# Questions and Answers on an Antibody Fv Against a HicB Family Nuclease

The target is a putative RNase H-like HicB family nuclease from Bacteria, and the sequence shown may be one domain of it.

Target sequence: MKGYVVVFEGDEASGYSAYSPDLPGVIAAGDTRGETEQLMWEAMIEHVAALREMGESVPEPATCADATVVDISAA

Starting antibody Fv, with residues numbered sequentially along each chain: VH: QVQLVQSGGEVKKPGASVKVSCKASGYNFKGHYISWVRQAPGQGLEWMGWIVPRDGYTKYAQKVQGRVSMTIDTHTSTANMELRSLRSDDTAVYYCAKDLGYVLVSPKRYGMDVWGQGTTVTVSS VL: DVVMTQSPLSLPVTLGQPASISCRSSQSVLSRTGFTYLSWFQQRPGQSPRRLIYKVSNRDSGVPDRFSGSGSGTDFTLKISRVEAEDVGVYYCMQSLYFLITFGGGTKVEIK

Here is the predicted structure of the unmutated complex.
């Protein structure tokens, strides 16, 4: 099953934001990771519903994502 | 403090174009939508469209669809609205507003909470 | 598009008396998550609009508690419990659930 990738940025000190590479126009921001995840989930649902109501195509999930930490200090 | 500062007023002839800028400061520019709203003399508020600074995604009101372009300059935290093929009924004050888009889910970040000072565009022959 | 209809268009009130402004939407503005995206704005003469109320009944910071919002479904009301001279201006409702955000036509409040 393929779903939409969601990218979260930030930390508890600066706050969090989220976006999805395959779903332009949807963003969320919050004070905590959990709040931001909740807001992003709700925003994605409403956005897809709005696209369908307007008769516009819903972008398909197409992005695979992975993350790694590369230490470039010293050298 | 959150501020939206707009470019100065303009006088244009029918058929010309106008570009209104809106410089944002005091908040996370990429974390909020920008809406554009206009108000003809003695008339109510008319929403023109919104743009998402992070990805440039736009939605425009049907009445101005095809004549309007909204863009973002993230380096200067500036939103721009261009209206082409101007007509006399485009005479209005044009506002930008900090927005959360069409879905509002946060207690303190609901739409159009901060507005620019307005830019008067007069279209006359 | 969702049409937002306000009444009355003009509302002369006596200082210290209550004022009530009605807004009706052509379709529900209740989201799938159970929130109603109906806001109220005030525009004082010569000024930019200012948001007063969001999500039907939540006052913005710095908005006096004489302003209250209520309603459900498609019918919404903004009330000013005791009108003051500074409340003169035009009031607009706005829906922001759908892509195409829409405003009501405005209600001009003035002191008689």
């Amino acid at each position: 099953m393929k779903g939409y990738v969601v990218v979260f940025e930030g930390d508890e000190a600066s706050g969090y934001s989220a976006y999805s590479p395959d779903l332009p126009g949807v963003i969320a921001a919050g004070d905590t990771r959990g709040e931001t995840e909740q807001l992003m989930w709700e925003a994605m649902i409403e956005h897809v519903a709005a696209l369908r109501e307007m008769g516009e195509s819903v972008p398909e999930p197409a992005t695979c994502a992975d993350a790694t930490v590369v230490d470039i200090s010293a050298a | 403090q959150v501020q939206l500062v707009q470019s100065g007023g303009e006088v244009k002839k029918p058929g010309a174009s106008v570009k209104v800028s809106c410089k944002a400061s005091g908040y996370n520019f990429k974390g909020h939508y920008i809406s554009w709203v206009r108000q003809a003399p003695g008339q109510g508020l008319e929403w023109m469209g919104w743009i998402v600074p992070r990805d440039g995604y736009t939605k425009y009101a049907q009445k101005v669809q095809g004549r309007v372009s909204m863009t973002i300059d993230t380096h200067t935290s500036t939103a721009n609205m261009e209206l082409r093929s101007l007509r006399s009924d485009d005479t209005a004050v044009y506002y930008c507003a900090k927005d959360l888009g069409y879905v509002l889910v946060s207690p303190k970040r609901y739409g159009m909470d901060v507005w620019g000072q307005g830019t008067t565009v007069t279209v006359s022959s | 598009d969702v049409v937002m209809t306000q009444s009355p268009l003009s509302l002369p009130v006596t200082l210290g008396q209550p004022a009530s402004i009605s807004c009706r939407s052509s379709q529900s503005v209740l989201s799938r998550t159970g929130f109603t995206y109906l806001s109220w704005f005030q525009q004082r003469p010569g000024q930019s609009p200012r948001r007063l109320i969001y999500k039907v009944s939540n006052r913005d910071s710095g908005v006096p508690d004489r302003f209250s919002g209520s309603g459900s479904g498609t019918d919404f009301t903004l009330k000013i419990s005791r009108v003051e001279a500074e409340d003169v201006g035009v009031y607009y409702c706005m829906q922001s659930l759908y892509f195409l955000i829409t405003f009501g036509g405005g209600t001009k409040v003035e002191i008689k």

Every structure and every verdict on binding here is computed; nothing was measured.

## Heavy-chain D55→G + Y57→K + Y102→E

Q: Does the candidate with heavy-chain D55→G, Y57→K and Y102→E show enhanced predicted affinity over the parent, the starting design?

A: No, the predicted affinity is greatly diminished, and the parent stays as it is. In the parent, two of these residues sit in CDR-H2: D55 hydrogen-bonds to the backbone of the target's G25 and packs against P24, while Y57 packs against P24, G25 and H47. Y102, in CDR-H3, stacks on H47 and hydrogen-bonds to it. The candidate can't be placed with confidence, so its own contacts can't be read. Removing two aromatic rings at once is a plausible reason, but the three substitutions can't be separated.

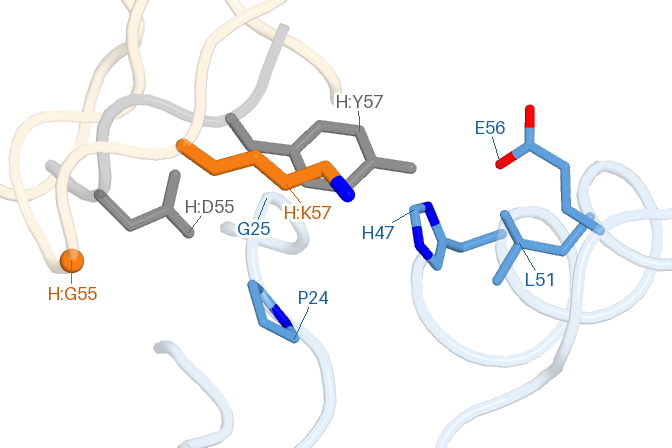
Close-up of heavy-chain Y57→K and D55→G, with the old side chains gray, the new ones orange and the target's P24, G25, H47, L51 and E56 blue. Each close-up shows one of several predicted models, with close polar atoms joined by dashes; the description keeps to bonds found in a majority of the models.

## Heavy-chain L104→A + V105→Q

Q: Statement: heavy-chain L104→A plus V105→Q, both in CDR-H3, would impair recognition of the target. True?

A: Not true; recognition is predicted to improve, and this candidate becomes the parent. L104 has no steady contact with the target, whereas A104 lightly touches I27, A28, L39 and A43. V105 packs against the target's L39, and Q105 only grazes it. These contacts are too slight to explain the gain, and nothing shows which substitution matters more.

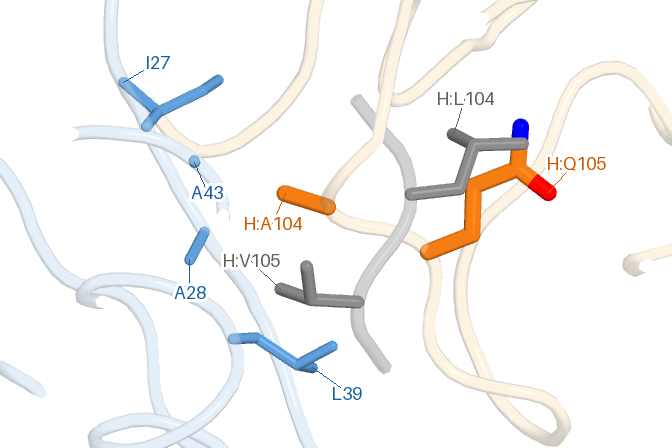
Close-up of heavy-chain L104→A and V105→Q, with the old binder laid onto the new pose and the target's I27, A28, L39 and A43 drawn.

## Heavy-chain H32→S + L100→I

Q: When comparing with the parent, could you kindly tell me if the version with heavy-chain H32→S and L100→I has improved predicted binding to the target?

A: No, predicted binding is on a par, and neither substitution is carried forward. H32, in CDR-H1, has only a light contact with the target's I27, and S32 keeps it. L100, in CDR-H3, loses a faint contact with A29 on becoming isoleucine. The modelled pose also shifts: heavy-chain Y33 gives up its hydrogen bond to the G25 backbone and its packing on I27, and Y102 loses its hydrogen bond to H47. Why the prediction holds level despite these losses isn't clear from the contacts.

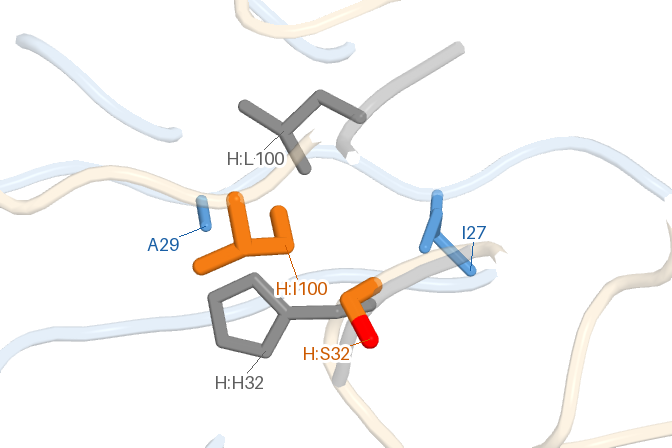
Close-up of heavy-chain H32→S and L100→I beside the target's I27 and A29.

## Heavy-chain Q105→V + Y110→A, light-chain R32→S

Q: Are heavy-chain Q105→V and Y110→A, together with light-chain R32→S, tolerated without loss of predicted affinity?

A: No, some affinity is predicted to be lost, and the parent is kept. V105 restores packing on the target's L39, and position 110 has no steady contact either way. The larger change is in CDR-L1. There, R32 packs on I45, E46 and A49, makes a backbone hydrogen bond to E46 and forms a salt bridge with E53; S32 merely brushes the first three. Light-chain S31 and T33 gain hydrogen bonds to E46. Losing a positive charge beside acidic residues probably hurts, though three substitutions share the result.

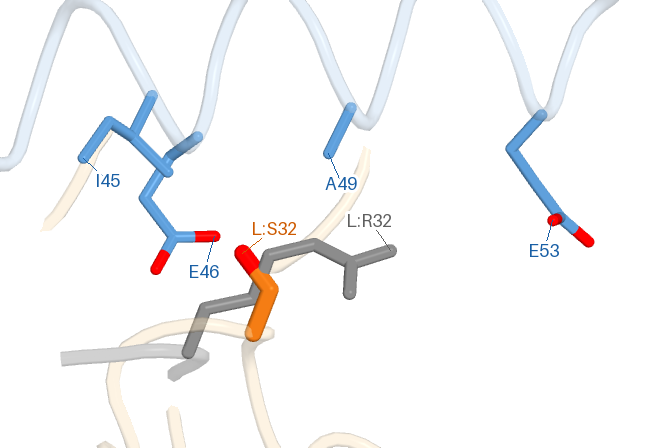
Close-up of light-chain R32→S with the target's I45, E46, A49 and E53.

## Heavy-chain Y33→A + Y57→D

Q: What happens to predicted binding of the target when the binder carries heavy-chain Y33→A and Y57→D?

A: Binding probably deteriorates sharply, so the parent is unchanged. In the parent, Y33 of CDR-H1 hydrogen-bonds to the G25 backbone and packs on the target's I27, while Y57 of CDR-H2 covers P24, G25 and H47. With both altered, the model finds no dependable placement, leaving no new contacts to compare. The likely reason is the loss of two aromatic side chains from one patch, but the pair doesn't reveal each one's share.

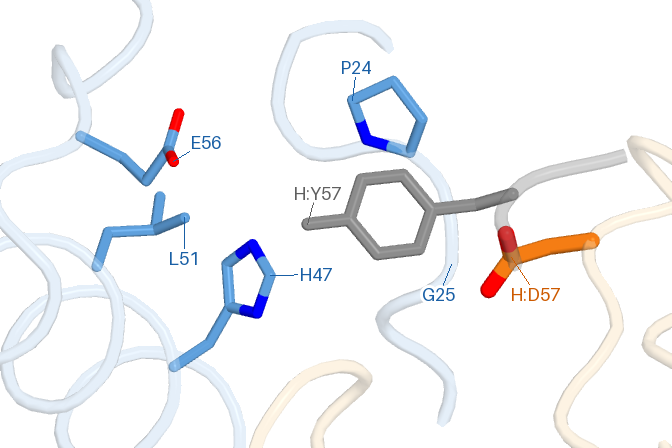
Close-up of heavy-chain Y57→D with the target's P24, G25, H47, L51 and E56.

## Heavy-chain K59→R + M112→T

Q: Would you expect heavy-chain K59→R plus M112→T to destabilise the binder–target complex?

A: No, the complex is likely stabilised, and both substitutions pass into the new parent. In CDR-H2, K59 and R59 each form a salt bridge with the target's E56, so the charge pairing is preserved. Position 112, in CDR-H3, has no steady contact before or after. Elsewhere, light-chain K55 gains a salt bridge with E42, while heavy-chain Y102 loses its hydrogen bond to H47. The extra salt bridge may contribute, but the gain can't be assigned to either substitution.

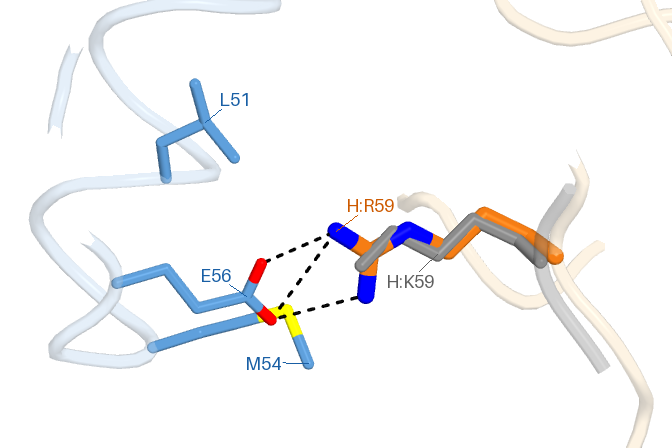
Close-up of heavy-chain K59→R with the target's L51, M54 and E56.

## Heavy-chain V52→K, light-chain L97→D

Q: Does the candidate with heavy-chain V52→K and light-chain L97→D show enhanced predicted affinity over the parent?

A: No, it is predicted to be greatly diminished, and the parent stands. V52, in CDR-H2, packs on the target's G25 and I27; K52 keeps G25, adding a hydrogen bond to its backbone, but leaves I27. In CDR-L3, L97 packs on E46, while D97 has no steady contact. Heavy-chain V103 also lets go of A43 and E46. An aspartate introduced near a glutamate would be expected to meet repulsion, a plausible but unisolated cause.

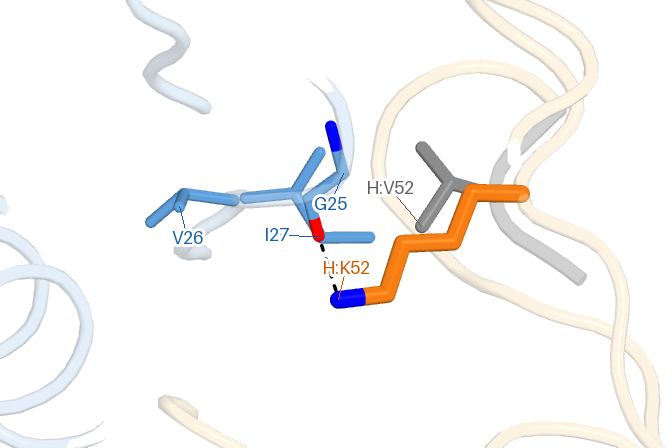
Close-up of heavy-chain V52→K with the target's G25, V26 and I27.

## Heavy-chain R109→G, light-chain F99→L

Q: Statement: heavy-chain R109→G plus light-chain F99→L would impair recognition of the target. True?

A: Not true; recognition is predicted to stay steady, though the parent is retained. R109, in CDR-H3, makes only light contact with the target's E12 and D31 in this parent, and G109 still grazes D31. In CDR-L3, F99 packs on H47, A50, L51 and M54; L99 keeps A50 and M54. Heavy-chain Y33 gains a hydrogen bond to the I27 backbone, and W50 gains packing on G25. Leucine is still greasy, which may explain why this nonpolar patch accepts it.

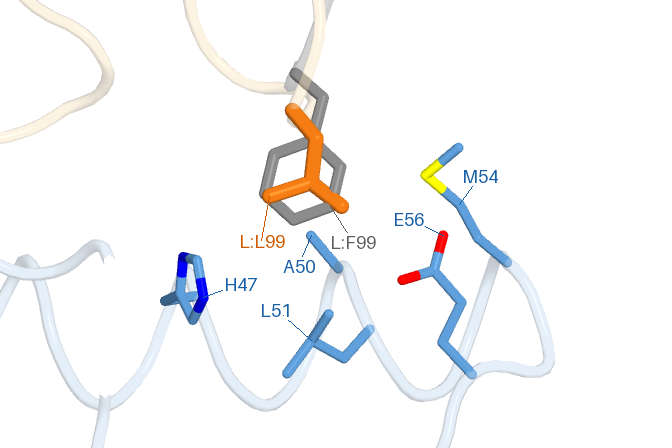
Close-up of light-chain F99→L with the target's H47, A50, L51, M54 and E56.

## Heavy-chain H32→Q + Y33→A + K108→A

Q: When comparing with the parent, could you kindly tell me if the version with heavy-chain H32→Q, Y33→A and K108→A has improved predicted binding?

A: No, predicted binding declines severely, and the parent remains. Q32 packs on the target's A29, which H32 only grazes. A33, however, loses the hydrogen bond to the G25 backbone and most of the contact with I27. K108, in CDR-H3, packs on D31, while A108 lightly touches L39 and E42 instead. The pose moves, costing heavy-chain Y57 its packing on H47 and R59 its salt bridge with E56. Alanine's small size at position 33 is a likely contributor, not a proven one.

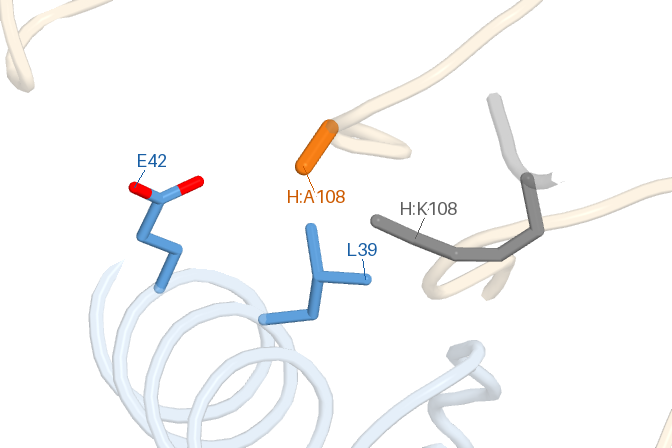
Close-up of heavy-chain K108→A near the target's L39 and E42, with the old binder laid onto the new pose.

## Heavy-chain Y33→W + Y57→K, light-chain F99→L

Q: Are heavy-chain Y33→W and Y57→K, with light-chain F99→L, tolerated without loss of predicted affinity?

A: No, some affinity is predicted to be lost, and the parent is kept. W33 still packs on the target's I27 but drops the hydrogen bond to the G25 backbone. K57 holds P24 and G25 but gives up H47. L99 loses H47 and L51, just as it does beside R109→G, where the prediction stays level. That makes the two heavy-chain tyrosines the likelier source of the decline, perhaps through the lost hydrogen bond, without settling which matters more.

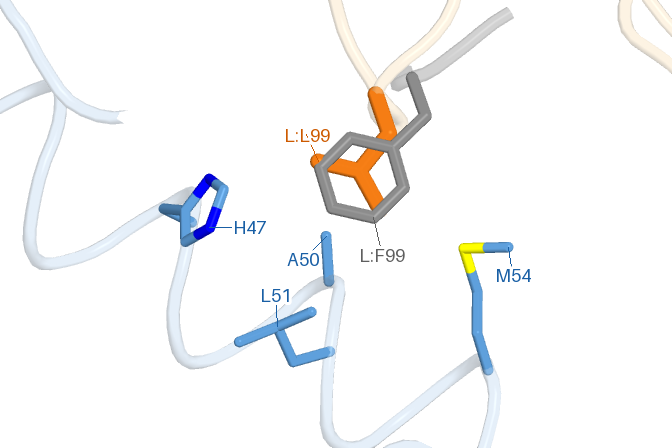
Close-up of light-chain F99→L with the target's H47, A50, L51 and M54.

## Heavy-chain R59→K + K108→G

Q: What happens to predicted binding when the binder carries heavy-chain R59→K and K108→G?

A: Binding probably stays level, and the parent is not replaced. K59 preserves the salt bridge with the target's E56, as expected from another positively charged side chain. G108 only skims D31, where K108 packs. Heavy-chain Y33 gains a hydrogen bond to the I27 backbone and Y102 one to H47, while light-chain T33 loses its packing on E42. These gains may offset the losses.

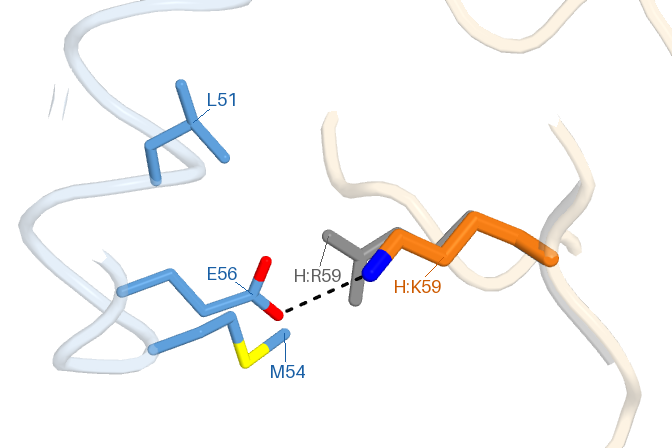
Close-up of heavy-chain R59→K with the target's L51, M54 and E56.

## Heavy-chain V52→S, light-chain T33→S + I101→F

Q: Would you expect heavy-chain V52→S, with light-chain T33→S and I101→F, to destabilise the binder–target complex?

A: No, the complex is likely stabilised, and all three substitutions enter the new parent. S52 keeps its packing on the target's G25 but not on I27. Light-chain S33 gives up packing on W41, E42 and I45, keeps its backbone hydrogen bond to E46 and adds another hydrogen bond to that residue. Position 101, in CDR-L3, has no steady contact in either version. Heavy-chain Y33 now also packs on G25 and hydrogen-bonds to the I27 backbone. The added polar contacts may help, but credit can't be divided.

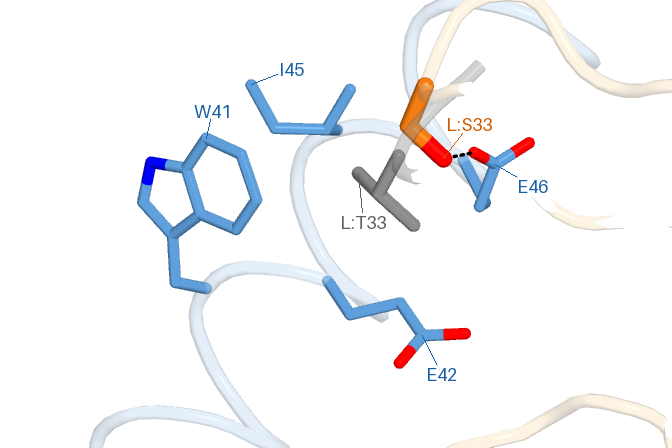
Close-up of light-chain T33→S with the target's W41, E42, I45 and E46.

## Heavy-chain G31→N + R59→L

Q: Does the candidate with heavy-chain G31→N and R59→L show enhanced predicted affinity over the parent?

A: No, it is predicted to be diminished, and the parent stays. N31, in CDR-H1, packs on the target's S17, which G31 only skims, but N28 loses its hydrogen bond to S17 and H32 its packing on A29. L59 swaps the salt bridge with E56 for packing on M54. An uncharged leucine can't pair with E56, a reasonable explanation, although G31→N may share the blame.

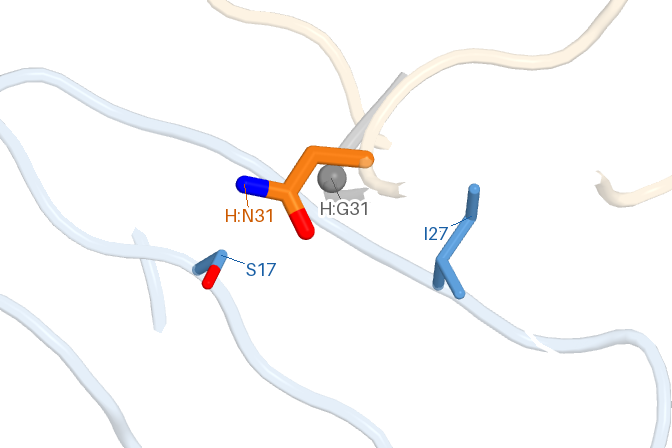
Close-up of heavy-chain G31→N with the target's S17 and I27.

## Heavy-chain P53→K + Y110→A

Q: Statement: heavy-chain P53→K plus Y110→A would impair recognition of the target. True?

A: True, recognition is predicted to be badly impaired, and the parent is untouched. P53, in CDR-H2, lightly touches the target's I27, and Y110, in CDR-H3, lightly touches S14; both replacements lose steady contact. Nearby, N28 loses its hydrogen bond to S17, H32 its packing on A29 and S52 its packing on G25, while D55 gains P24 and S106 gains E35. These modest changes don't fully explain so large a fall.

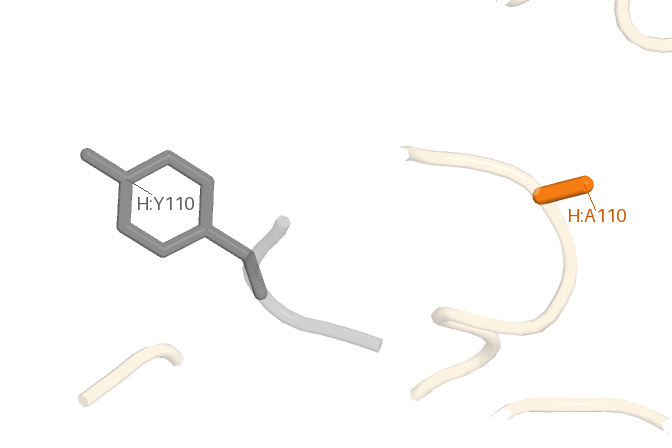
Close-up of heavy-chain Y110→A, with the old binder laid onto the new pose and no target residue close enough to be drawn.

## Heavy-chain G31→R + Y33→M + R109→S

Q: When comparing with the parent, could you kindly tell me if the version with heavy-chain G31→R, Y33→M and R109→S has improved predicted binding?

A: No, predicted binding declines severely, and the parent is kept. R31 gains hydrogen bonds to S17 and the G15 backbone of the target. M33, by contrast, loses the hydrogen bonds to the G25 and I27 backbones and barely meets I27. S109 packs on G30 but forfeits the salt bridge with D31 and the hydrogen bonds to the E12 and A13 backbones. Methionine lacks tyrosine's hydroxyl, which probably matters, but the three effects are entangled.

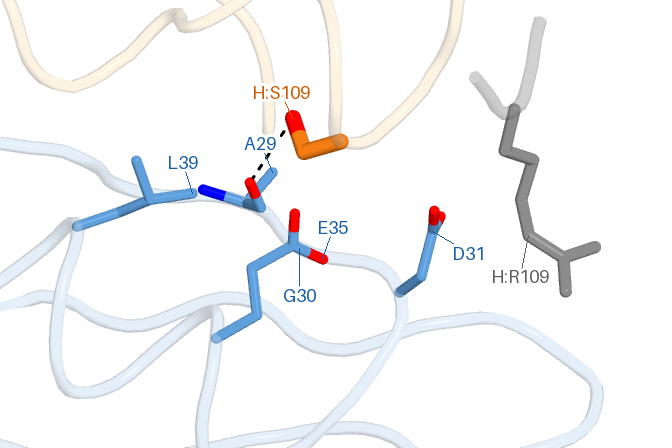
Close-up of heavy-chain R109→S with the target's A29, G30, D31, E35 and L39, with the old binder laid onto the new pose.

## The overall best design

The best-predicted design is the parent that emerged from heavy-chain V52→S with light-chain T33→S and I101→F. It also carries heavy-chain L104→A, V105→Q, K59→R and M112→T, and is predicted to bind far better than the start.

Final design: VH: QVQLVQSGGEVKKPGASVKVSCKASGYNFKGHYISWVRQAPGQGLEWMGWISPRDGYTRYAQKVQGRVSMTIDTHTSTANMELRSLRSDDTAVYYCAKDLGYVAQSPKRYGTDVWGQGTTVTVSS VL: DVVMTQSPLSLPVTLGQPASISCRSSQSVLSRSGFTYLSWFQQRPGQSPRRLIYKVSNRDSGVPDRFSGSGSGTDFTLKISRVEAEDVGVYYCMQSLYFLFTFGGGTKVEIK

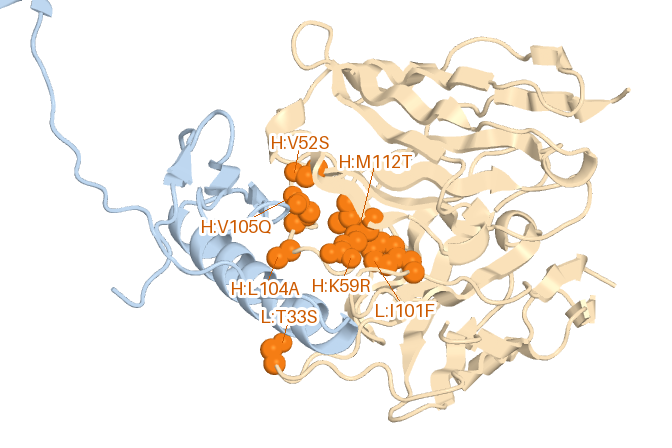
The whole final complex, with the target pale blue, the binder pale orange and the side chains that differ from the start shown as orange spheres.

## What this target wants from a binder

The predictions favor tyrosine at heavy-chain 33, where it packs on the target's G25 and I27 and hydrogen-bonds to their backbones. Alanine, tryptophan and methionine there all appear in weakened candidates, though never alone. Heavy-chain Y57, over P24, G25 and H47, follows the same pattern with lysine and aspartate.

At heavy-chain 59, a positive charge facing E56 is favored: lysine and arginine both serve, while leucine appears in a weakened pair. At heavy-chain 52, small serine appears in an improved candidate and lysine in a poor one. Arginine at heavy-chain 109 pairs with D31 in the final model, yet glycine was tolerated in an earlier parent, so its value is uncertain.

On the light chain, serine at 33 suits E46, K55 pairs with E42, and position 99 wants a nonpolar side chain against A50 and M54; phenylalanine reaches further, but leucine can suffice.

The site is rich in glutamates, so new acids look risky: Y102→E, Y57→D and L97→D each appear in a severely weakened candidate, always with other substitutions. Caution also suits heavy-chain P53 and Y110, whose joint replacement is predicted to be costly for reasons the contacts leave open.